The binder covers a patch of dephospho-CoA kinase from Mycoplasmatota made up of a beta strand, the loops at either end of it, and a neighboring helix with exposed leucine and isoleucine side chains.

The target sequence is: MIAIIGKIGVGKTTFSKKLIERGFSVFNCDEFVQKSYQKGNEGYEAIKNQIGDFLCDENGVSKRKIKSWISQNPYNIDLLEKAIFPIVDKAIKMGKFDFVEIPKLIGKNYDFSKLFDIILCLETPEKIRGKNMTKRGVDNLTKMAISEKNAPKLMKNAIFGQIPIVNIFANNLCDDALFELILTILFANS

The starting design is a 63-residue minibinder: MTEEQKKRKEEFLKLLEEFRKAKEEVLKKNKDRKGLELKLEGYHNPETDPYQFIVTIKDFEEN

Modelled complex:
């Protein structure tokens, strides 16, 4: 099972779509969490029961209320992670996916690194990544906060000596020839 | 060196050889692709027993 990591705006979702087109199973942690926030789903129940229903509305968990709650005390993210990450861990283990797109690999209160045989780290030049986030309407303050939280260098250092790392530094991660090269490397021992 | 450490070393060396072969094959098949660089790094510190395997692909030319 291969983890896909990289900063926002690098093109992880586009890369994952190419994997799916090739017949690989891909789990997207962010999409799973968002779906789990719907009323009656596992993430909704965990947040309601372990944190409180003040983070919820008529549709389930409110992302706006979560953002406001974390902005009041940045350490509130630890409570959110403790409620949600066990559900994510279970879903990854049960699904037996070929690839997992995961924004947070290892931290103070969680370690997903043991689930994976290889870490695939996708990177683009900062100028290109900045343009991608601007096209998506991401403001400058949000870019800084997200970039610090999704620092692939810190995650790679934390797993040093545990798991093989494949780093991809490219101007165009959508290039078909590059995609084939990456697959050849990832499956070299298969 | 414990038996577990010896097993991890053997698994690491096997992986390193398989990726070395893959690197050579990729470079041979793509010798005309400008701006393509492949780097394979193996790290071992016998004092702390970390084995790290890193492959880096750089592709800076749009094709």
């Amino acid at each position: 099972m291969i983890a896909i990591i990289g900063k926002i705006g690098v093109g992880k979702t586009t890369f994952s779509k190419k994997l799916i087109e090739r017949g690989f199973s891909v789990f997207n942690c962010d999409e799973f969490v968002q779906k789990s926030y719907q009323k009656g789903n596992e993430g909704y129940e965990a947040i309601k029961n372990q944190i409180g229903d003040f983070l919820c509305d008529e549709n389930g968990v409110s992302k706006r209320k979560i953002k406001s709650w974390i902005s009041q005390n940045p350490y509130n993210i630890d409570l959110l992670e403790k409620a949600i990450f066990p559900i994510v861990d279970k879903a990854i283990k049960m699904g037996k996916f070929d690839f997992v797109e995961i924004p947070k690999l290892i931290g103070k209160n969680y370690d997903f690194s043991k689930l994976f045989d290889i870490i695939l780290c996708l990177e683009t030049p900062e100028k290109i990544r900045g343009k991608n986030m601007t096209k998506r309407g991401v403001d400058n303050l949000t870019k800084m906060a997200i970039s610090e939280k999704n620092a692939p260098k810190l995650m790679k250092n934390a797993i040093f000596g545990q798991i093989p790392i494949v780093n991809i530094f490219a101007n165009n991660l959508c290039d078909d020839a590059l995609f084939e090269l990456i697959l050849t490397i990832l499956f070299a021992n298969s | 060196m414990t038996e577990e450490q010896k097993k991890r070393k053997e698994e690491f060396l096997k992986l390193l050889e398989e990726f070395r072969k893959a690197k050579e094959e990729v470079l041979k098949k793509n010798k005309d692709r400008k701006g393509l660089e492949l780097k394979l790094e193996g790290y071992h510190n016998p004092e702390t027993d970390p084995y790290q395997f890193i492959v880096t692909i750089k592709d800076f030319e749009e094709n």

Every structure and effect described here comes from computational prediction, with nothing measured in the lab. Each candidate makes one edit to the working design, meaning the best one so far. Residues numbered up to 63 are the binder's, and those above 100 are the target's.

## Asparagine at position 55

V55, in the binder's second strand, forms backbone hydrogen bonds with target I165 and N167 and rests against V166. What is the expected effect of V to N at position 55?

It is expected to diminish binding sharply, so valine stays. The binder can no longer be placed reliably on the target. A polar amide probably suits this hydrophobic spot poorly, and asparagine is also a weaker strand former.

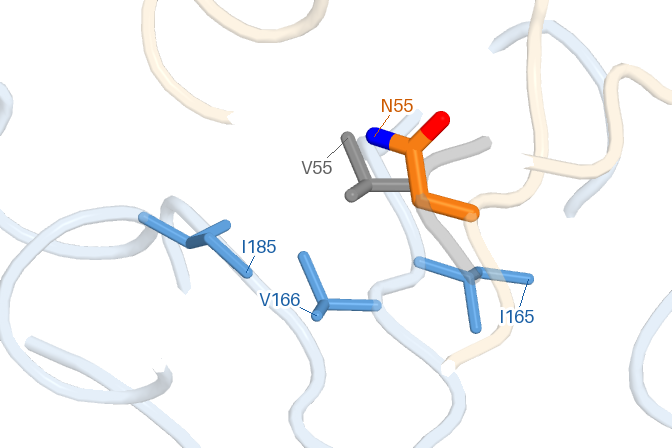
V to N at position 55, with the old side chain in gray, the new one in orange, and target I165, V166 and I185 in blue. Dashes in these pictures mark polar contacts in a single prediction; the text counts only contacts that most of the models share.

## Tyrosine at position 57

Further along that strand, I57 pairs with the backbone of target N167 and F169 and nestles against I168 and I185. Is I to Y at position 57 likely to reinforce the interaction?

No, it is predicted to undermine it, and the edit is dropped. With no trustworthy bound arrangement to inspect, we can only infer that the large, polar-tipped ring fits badly between the target's strand and helix.

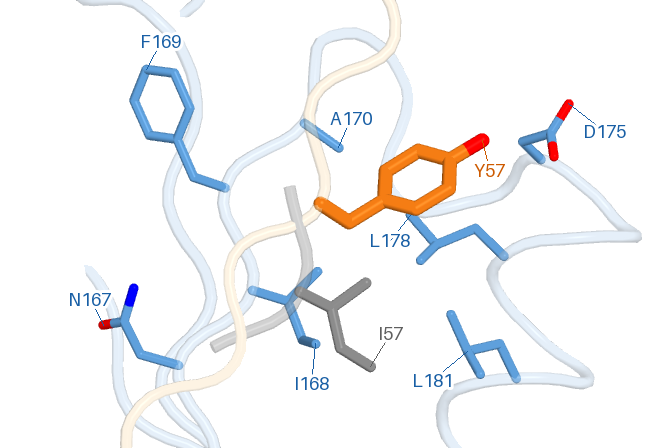
I to Y at position 57, near target I168, F169, L178 and L181.

## Glutamate at position 50

P50 lies early in the second strand, against target G161. Does P to E at position 50 do anything to binding?

Yes, it greatly strengthens predicted binding, and this candidate becomes the working design. E50 only grazes F160 and G161. Elsewhere, binder L38 gains contact with I185 and I57 with L181, while N30 leaves L181. The benefit may come from removing proline, whose constrained backbone could keep the strand from settling.

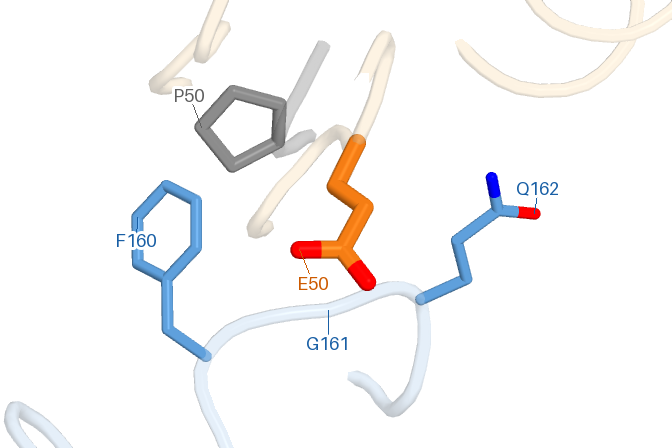
P to E at position 50, beside target F160, G161 and Q162.

## Alanine at position 52

Q52, also in the second strand, touches target F160 and hydrogen bonds to the backbone of G161 and I163. Could Q to A at position 52 boost binding?

No, predicted binding stays level, and glutamine remains. A52 keeps the F160 contact without the hydrogen bonds, which suggests that those bonds add little.

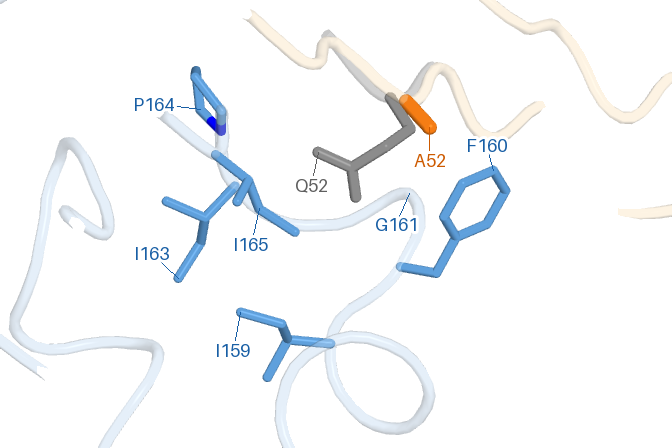
Q to A at position 52, with target F160, G161 and I163.

## Isoleucine at position 52

Q to I at position 52 replaces the same hydrogen-bonding glutamine with a branched hydrophobic residue. Is this candidate a tighter or a looser binder than the working design?

Neither: its predicted affinity is about the same, and it is set aside. I52 merely brushes target I159, so even the F160 contact looks dispensable here.

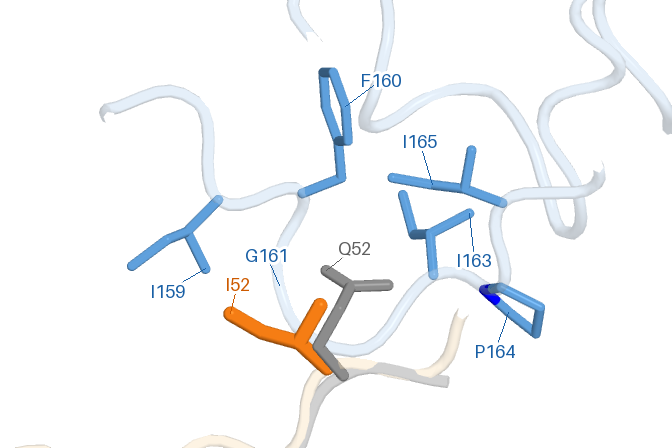
Q to I at position 52, with target I159, F160, G161 and I163.

## Proline at position 60

F60, in the loop after the second strand, leans on target F169 and N171. If we swap F to P at position 60, does the binder hold on any differently?

Not really: the modelled hold is much as before, and F60 stays. P60 gives up that packing and makes a backbone hydrogen bond to N171. The aromatic ring appears to be optional.

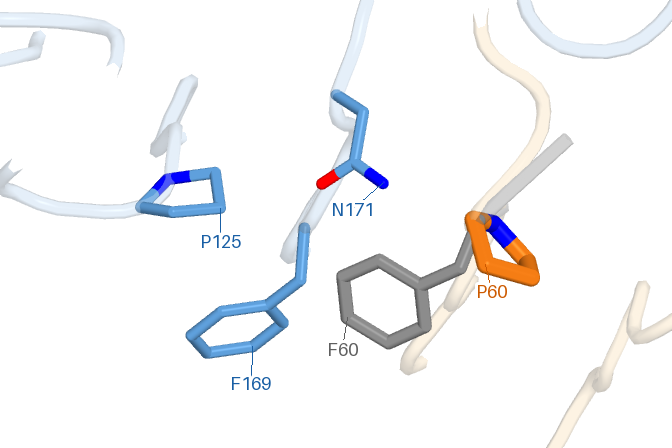
F to P at position 60, near target P125, F169 and N171.

## Glycine at position 18

E18 sits in the binder's first helix, against target N189. What should we expect from E to G at position 18?

It is expected to enhance binding, and it joins E50 in the working design. G18 has only faint contact with A188 and N189, and binder F53 loses its packing against P164. These contacts don't explain the gain, though shedding a long, charged side chain might ease the helix's approach.

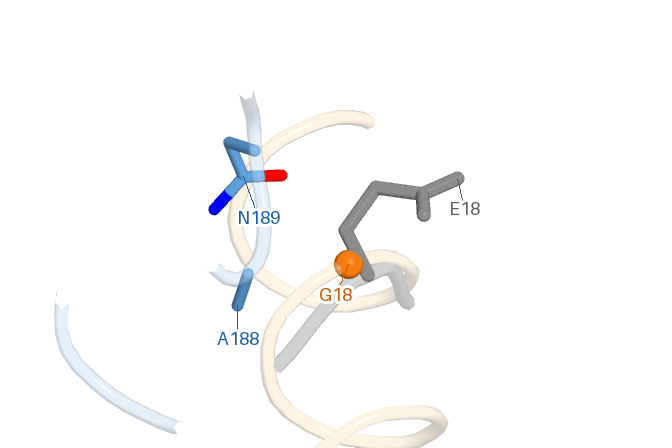
E to G at position 18, beside target A188 and N189.

## Valine at position 54

I54, in the second strand, makes only glancing contact with target I165 and N167. Is the interaction likely to be reinforced by I to V at position 54?

No, the modelled interaction is left about as it is, and isoleucine stays. V54 skims the same residues, while binder Q52 gains a hydrogen bond to the F160 backbone and Y43 loses contact with F160. Both side chains suit a strand, which may be enough here.

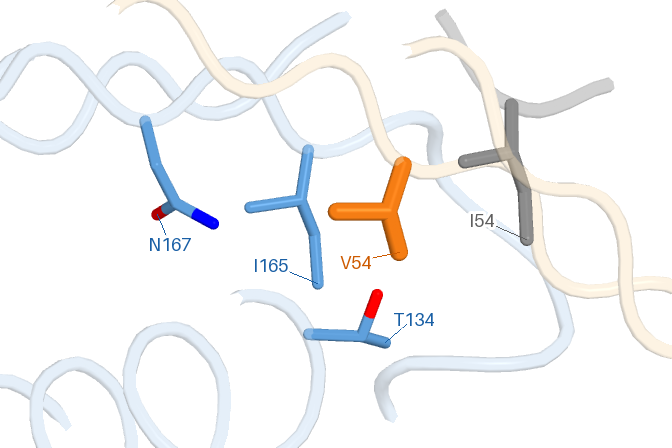
I to V at position 54, with target T134, I165 and N167.

## Aspartate at position 52

Q52 now lies against target F160 and G161, still bonded to the backbone of G161 and I163. Does Q to D at position 52 affect binding at all?

Yes, it weakens predicted binding and is rejected. D52 retains only the G161 interactions, although binder L15 gains a backbone hydrogen bond to N189 and F53 regains P164. Alanine and isoleucine give up glutamine's hydrogen bonds harmlessly, so the likelier problem is a negative charge near the target's backbone carbonyls.

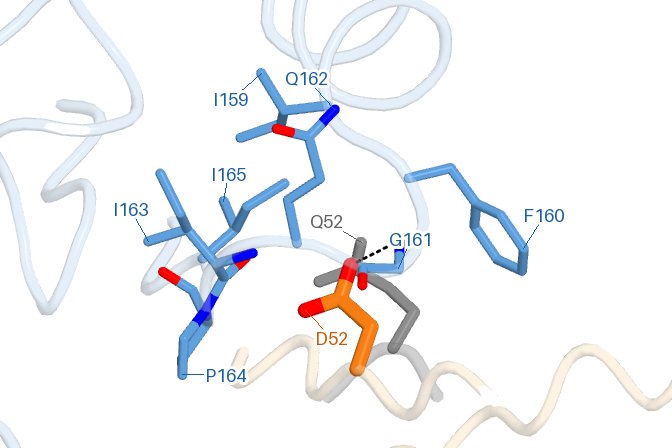
Q to D at position 52, with target F160, G161 and I163.

## Aspartate at position 25

E25, in the first helix, rests on target T184. Could E to D at position 25 give binding a boost?

No, binding is expected to stay level, so the working design is unchanged. The shorter D25 hardly reaches T184, while binder E50 picks up G161 and F53 picks up P164. Close contact between this position and T184 seems to matter little.

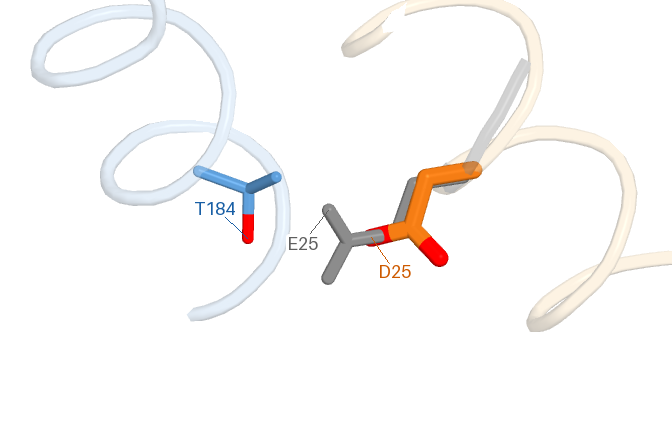
E to D at position 25, beside target T184.

## Glycine at position 52

Q to G at position 52 removes the side chain that reaches target F160, G161 and I163. Does that make a tighter or a looser binder?

Neither: computed affinity roughly matches the working design, which keeps Q52. G52 lightly touches F160 and G161, and binder F53 again meets P164. This supports the idea that aspartate introduces something unfavorable, since having no side chain is tolerated.

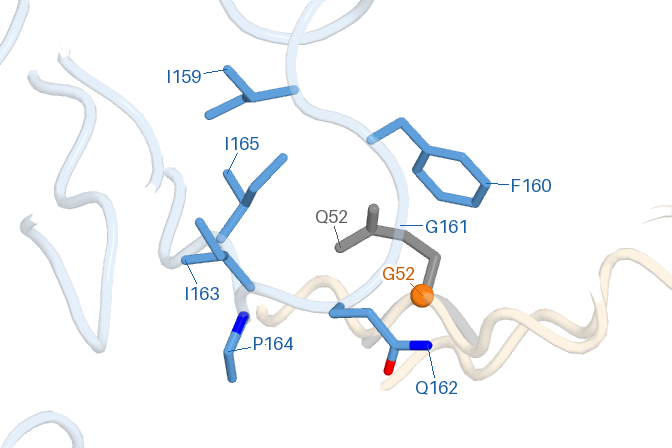
Q to G at position 52, with target F160, G161 and I163.

## Arginine at position 57

Besides its backbone pairing, I57 now sits among target I168, L181 and I185. With I to R at position 57, does the binder hold on any differently?

Yes, it is predicted to lose much of its hold, and isoleucine stays. No dependable bound structure emerges. Burying a charge among these hydrophobic residues would be costly, and like tyrosine, arginine is probably too large.

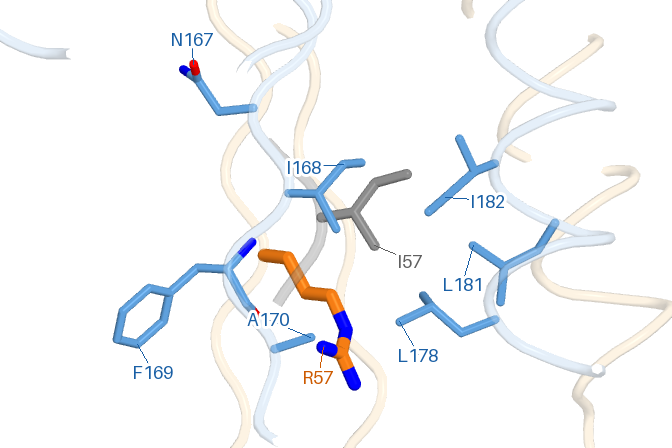
I to R at position 57, with the variant laid onto the earlier design's pose near target I168, L178, L181 and I182.

## Isoleucine at position 33

R33, in the loop after the first helix, forms a salt bridge with target D175. What effect is expected from R to I at position 33?

Binding is expected to fall steeply, so arginine is retained. I33 touches A177, but the salt bridge is gone. Binder I57 also loses L181, and D59 loses its backbone bond to N171 while gaining contact with A170. Arginine plausibly anchors this end of the interface and may offset repulsion between D59 and D175.

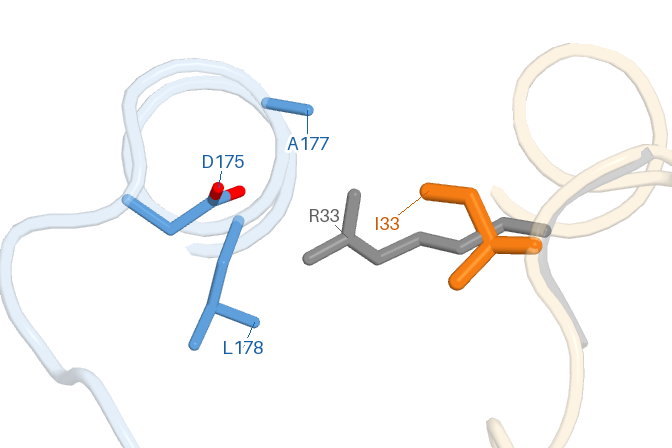
R to I at position 33, near target D175, A177 and L178.

## Serine at position 56

T56, in the second strand, has only marginal contact with target N167. Is T to S at position 56 likely to reinforce the interaction?

No, it is predicted to leave it much as it is, and the edit is not kept. S56 touches N167 just as lightly, so threonine's extra methyl group apparently contributes little.

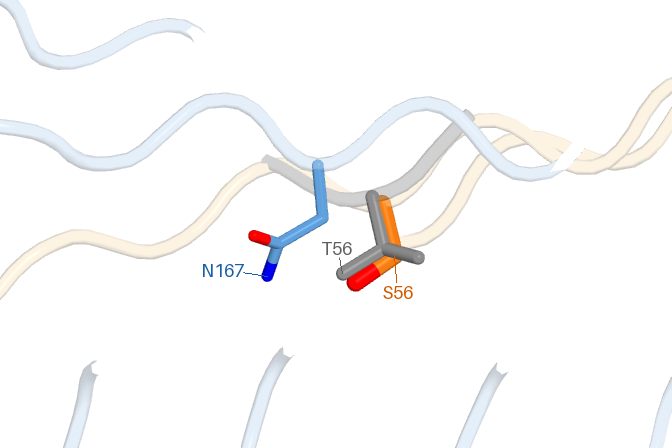
T to S at position 56, with the old binder laid onto the new pose beside target N167.

## Phenylalanine at position 38

L38 reaches from the binder's first strand to target I185. Does L to F at position 38 do anything to binding?

Not really: it is predicted to be neutral, and leucine stays. F38 still meets I185, but binder A22 and V26 lose contact with that residue, and A22 also leaves A188. The larger ring may supply packing while nudging the binder's helix away.

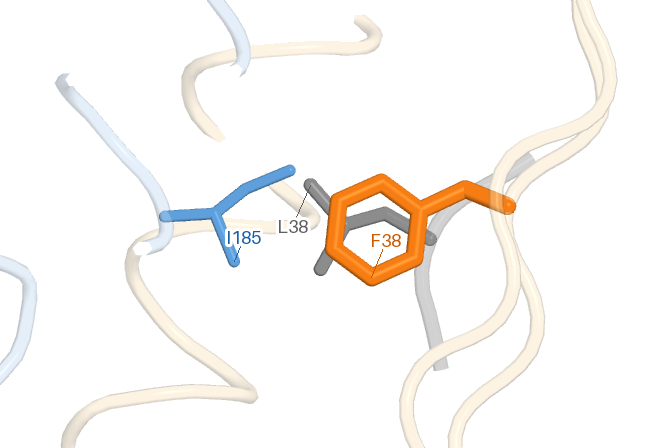
L to F at position 38, beside target I185.

## Glutamate at position 38

L to E at position 38 puts a charge where leucine meets target I185. Could that boost binding?

No, it is predicted to reduce binding, and the candidate is discarded. E38 finds no lasting partner on the target, and binder I57 loses I185, though F53 gains P164 and T56 gains N167. Given that phenylalanine is tolerated, this position seems to need a hydrophobic side chain.

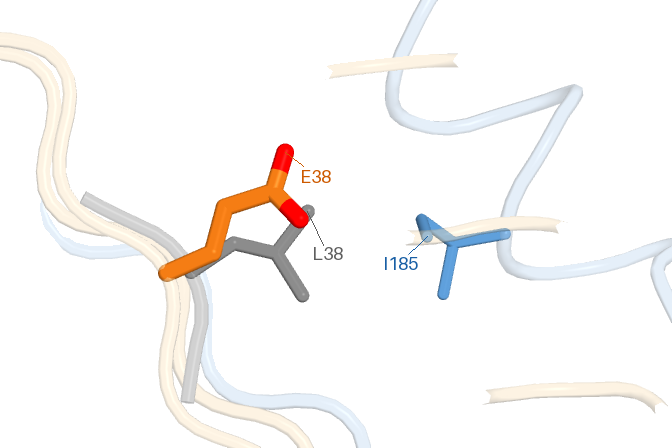
L to E at position 38, beside target I185.

## Isoleucine at position 53

F53, in the second strand, pairs with the backbone of target I165 but does not pack against P164 in the working design. Does F to I at position 53 give a tighter or a looser binder?

It is predicted to be tighter, and I53 joins G18 and E50 in the working design. It keeps the backbone pairing and fits against P164. Binder L15 gains a backbone hydrogen bond to N189, while Q52 loses its bond to G161. Other candidates regain P164 without improving, so isoleucine's shape and preference for strands may also matter.

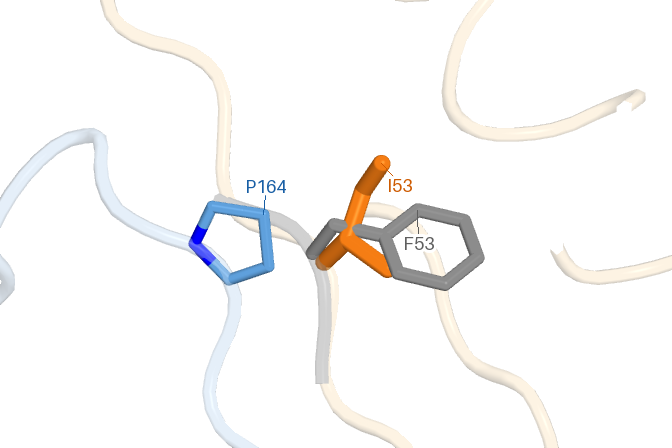
F to I at position 53, with the old binder laid onto the new pose beside target P164.

## Phenylalanine at position 55

V55 now touches target V166 and I185 while pairing with I165 and N167. If we swap V to F at position 55, does the hold change?

Not really: the modelled hold is about the same, and valine stays. F55 loses V166 but preserves the backbone bonds and the I185 contact. Compared with asparagine's result, this suggests that hydrophobic character matters more here than size.

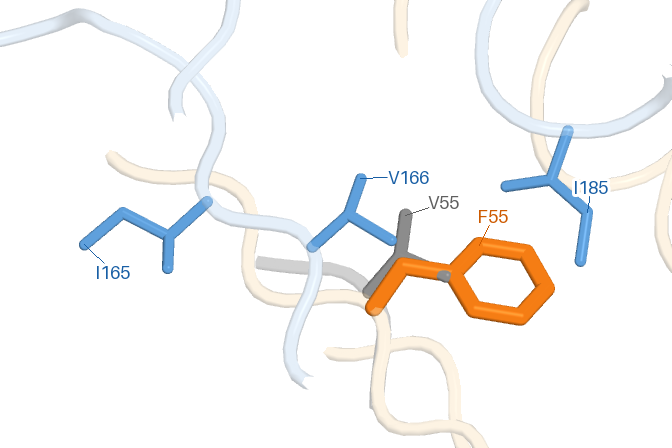
V to F at position 55, with target I165, V166 and I185.

## What this target wants

The best design overall carries E to G at position 18, P to E at position 50 and F to I at position 53. It is predicted to bind far better than the start, with a confidently modelled interface.

Its sequence is: MTEEQKKRKEEFLKLLEGFRKAKEEVLKKNKDRKGLELKLEGYHNPETDEYQIIVTIKDFEEN

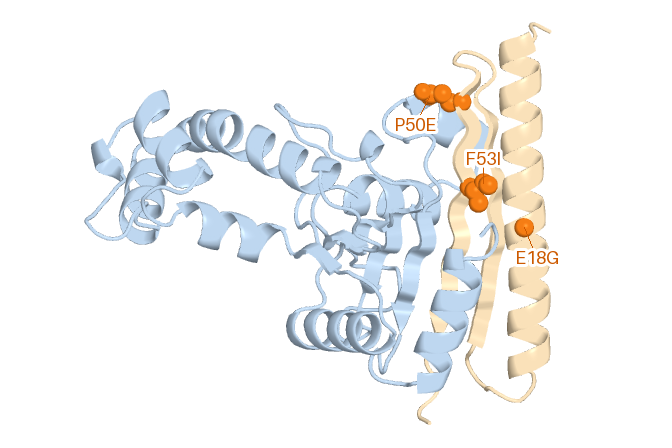
The whole final complex, with the target in pale blue, the binder in pale orange, and side chains that differ from the start as orange spheres.

The predictions favor a binder strand that pairs with the target from I165 to N171, through the backbone at positions 53, 55, 57 and 59. Hydrophobic side chains support this pairing: isoleucine at 53 against P164, valine or phenylalanine at 55, and isoleucine at 57 against I168 and L181. Leucine or phenylalanine at 38 covers target I185, as do binder F19, A22 and V26 in the best design. Arginine at 33 supplies a salt bridge to target D175 that appears worth preserving.

Around that core, the predictions prefer glutamate to proline at 50 and glycine to glutamate at 18. They tolerate conservative edits at 25, 54 and 56, proline at 60, and varied uncharged residues at 52. They argue against asparagine at 55, large polar or charged side chains at 57, a negative charge at 38 or 52, and trading the arginine at 33 for a hydrophobic residue.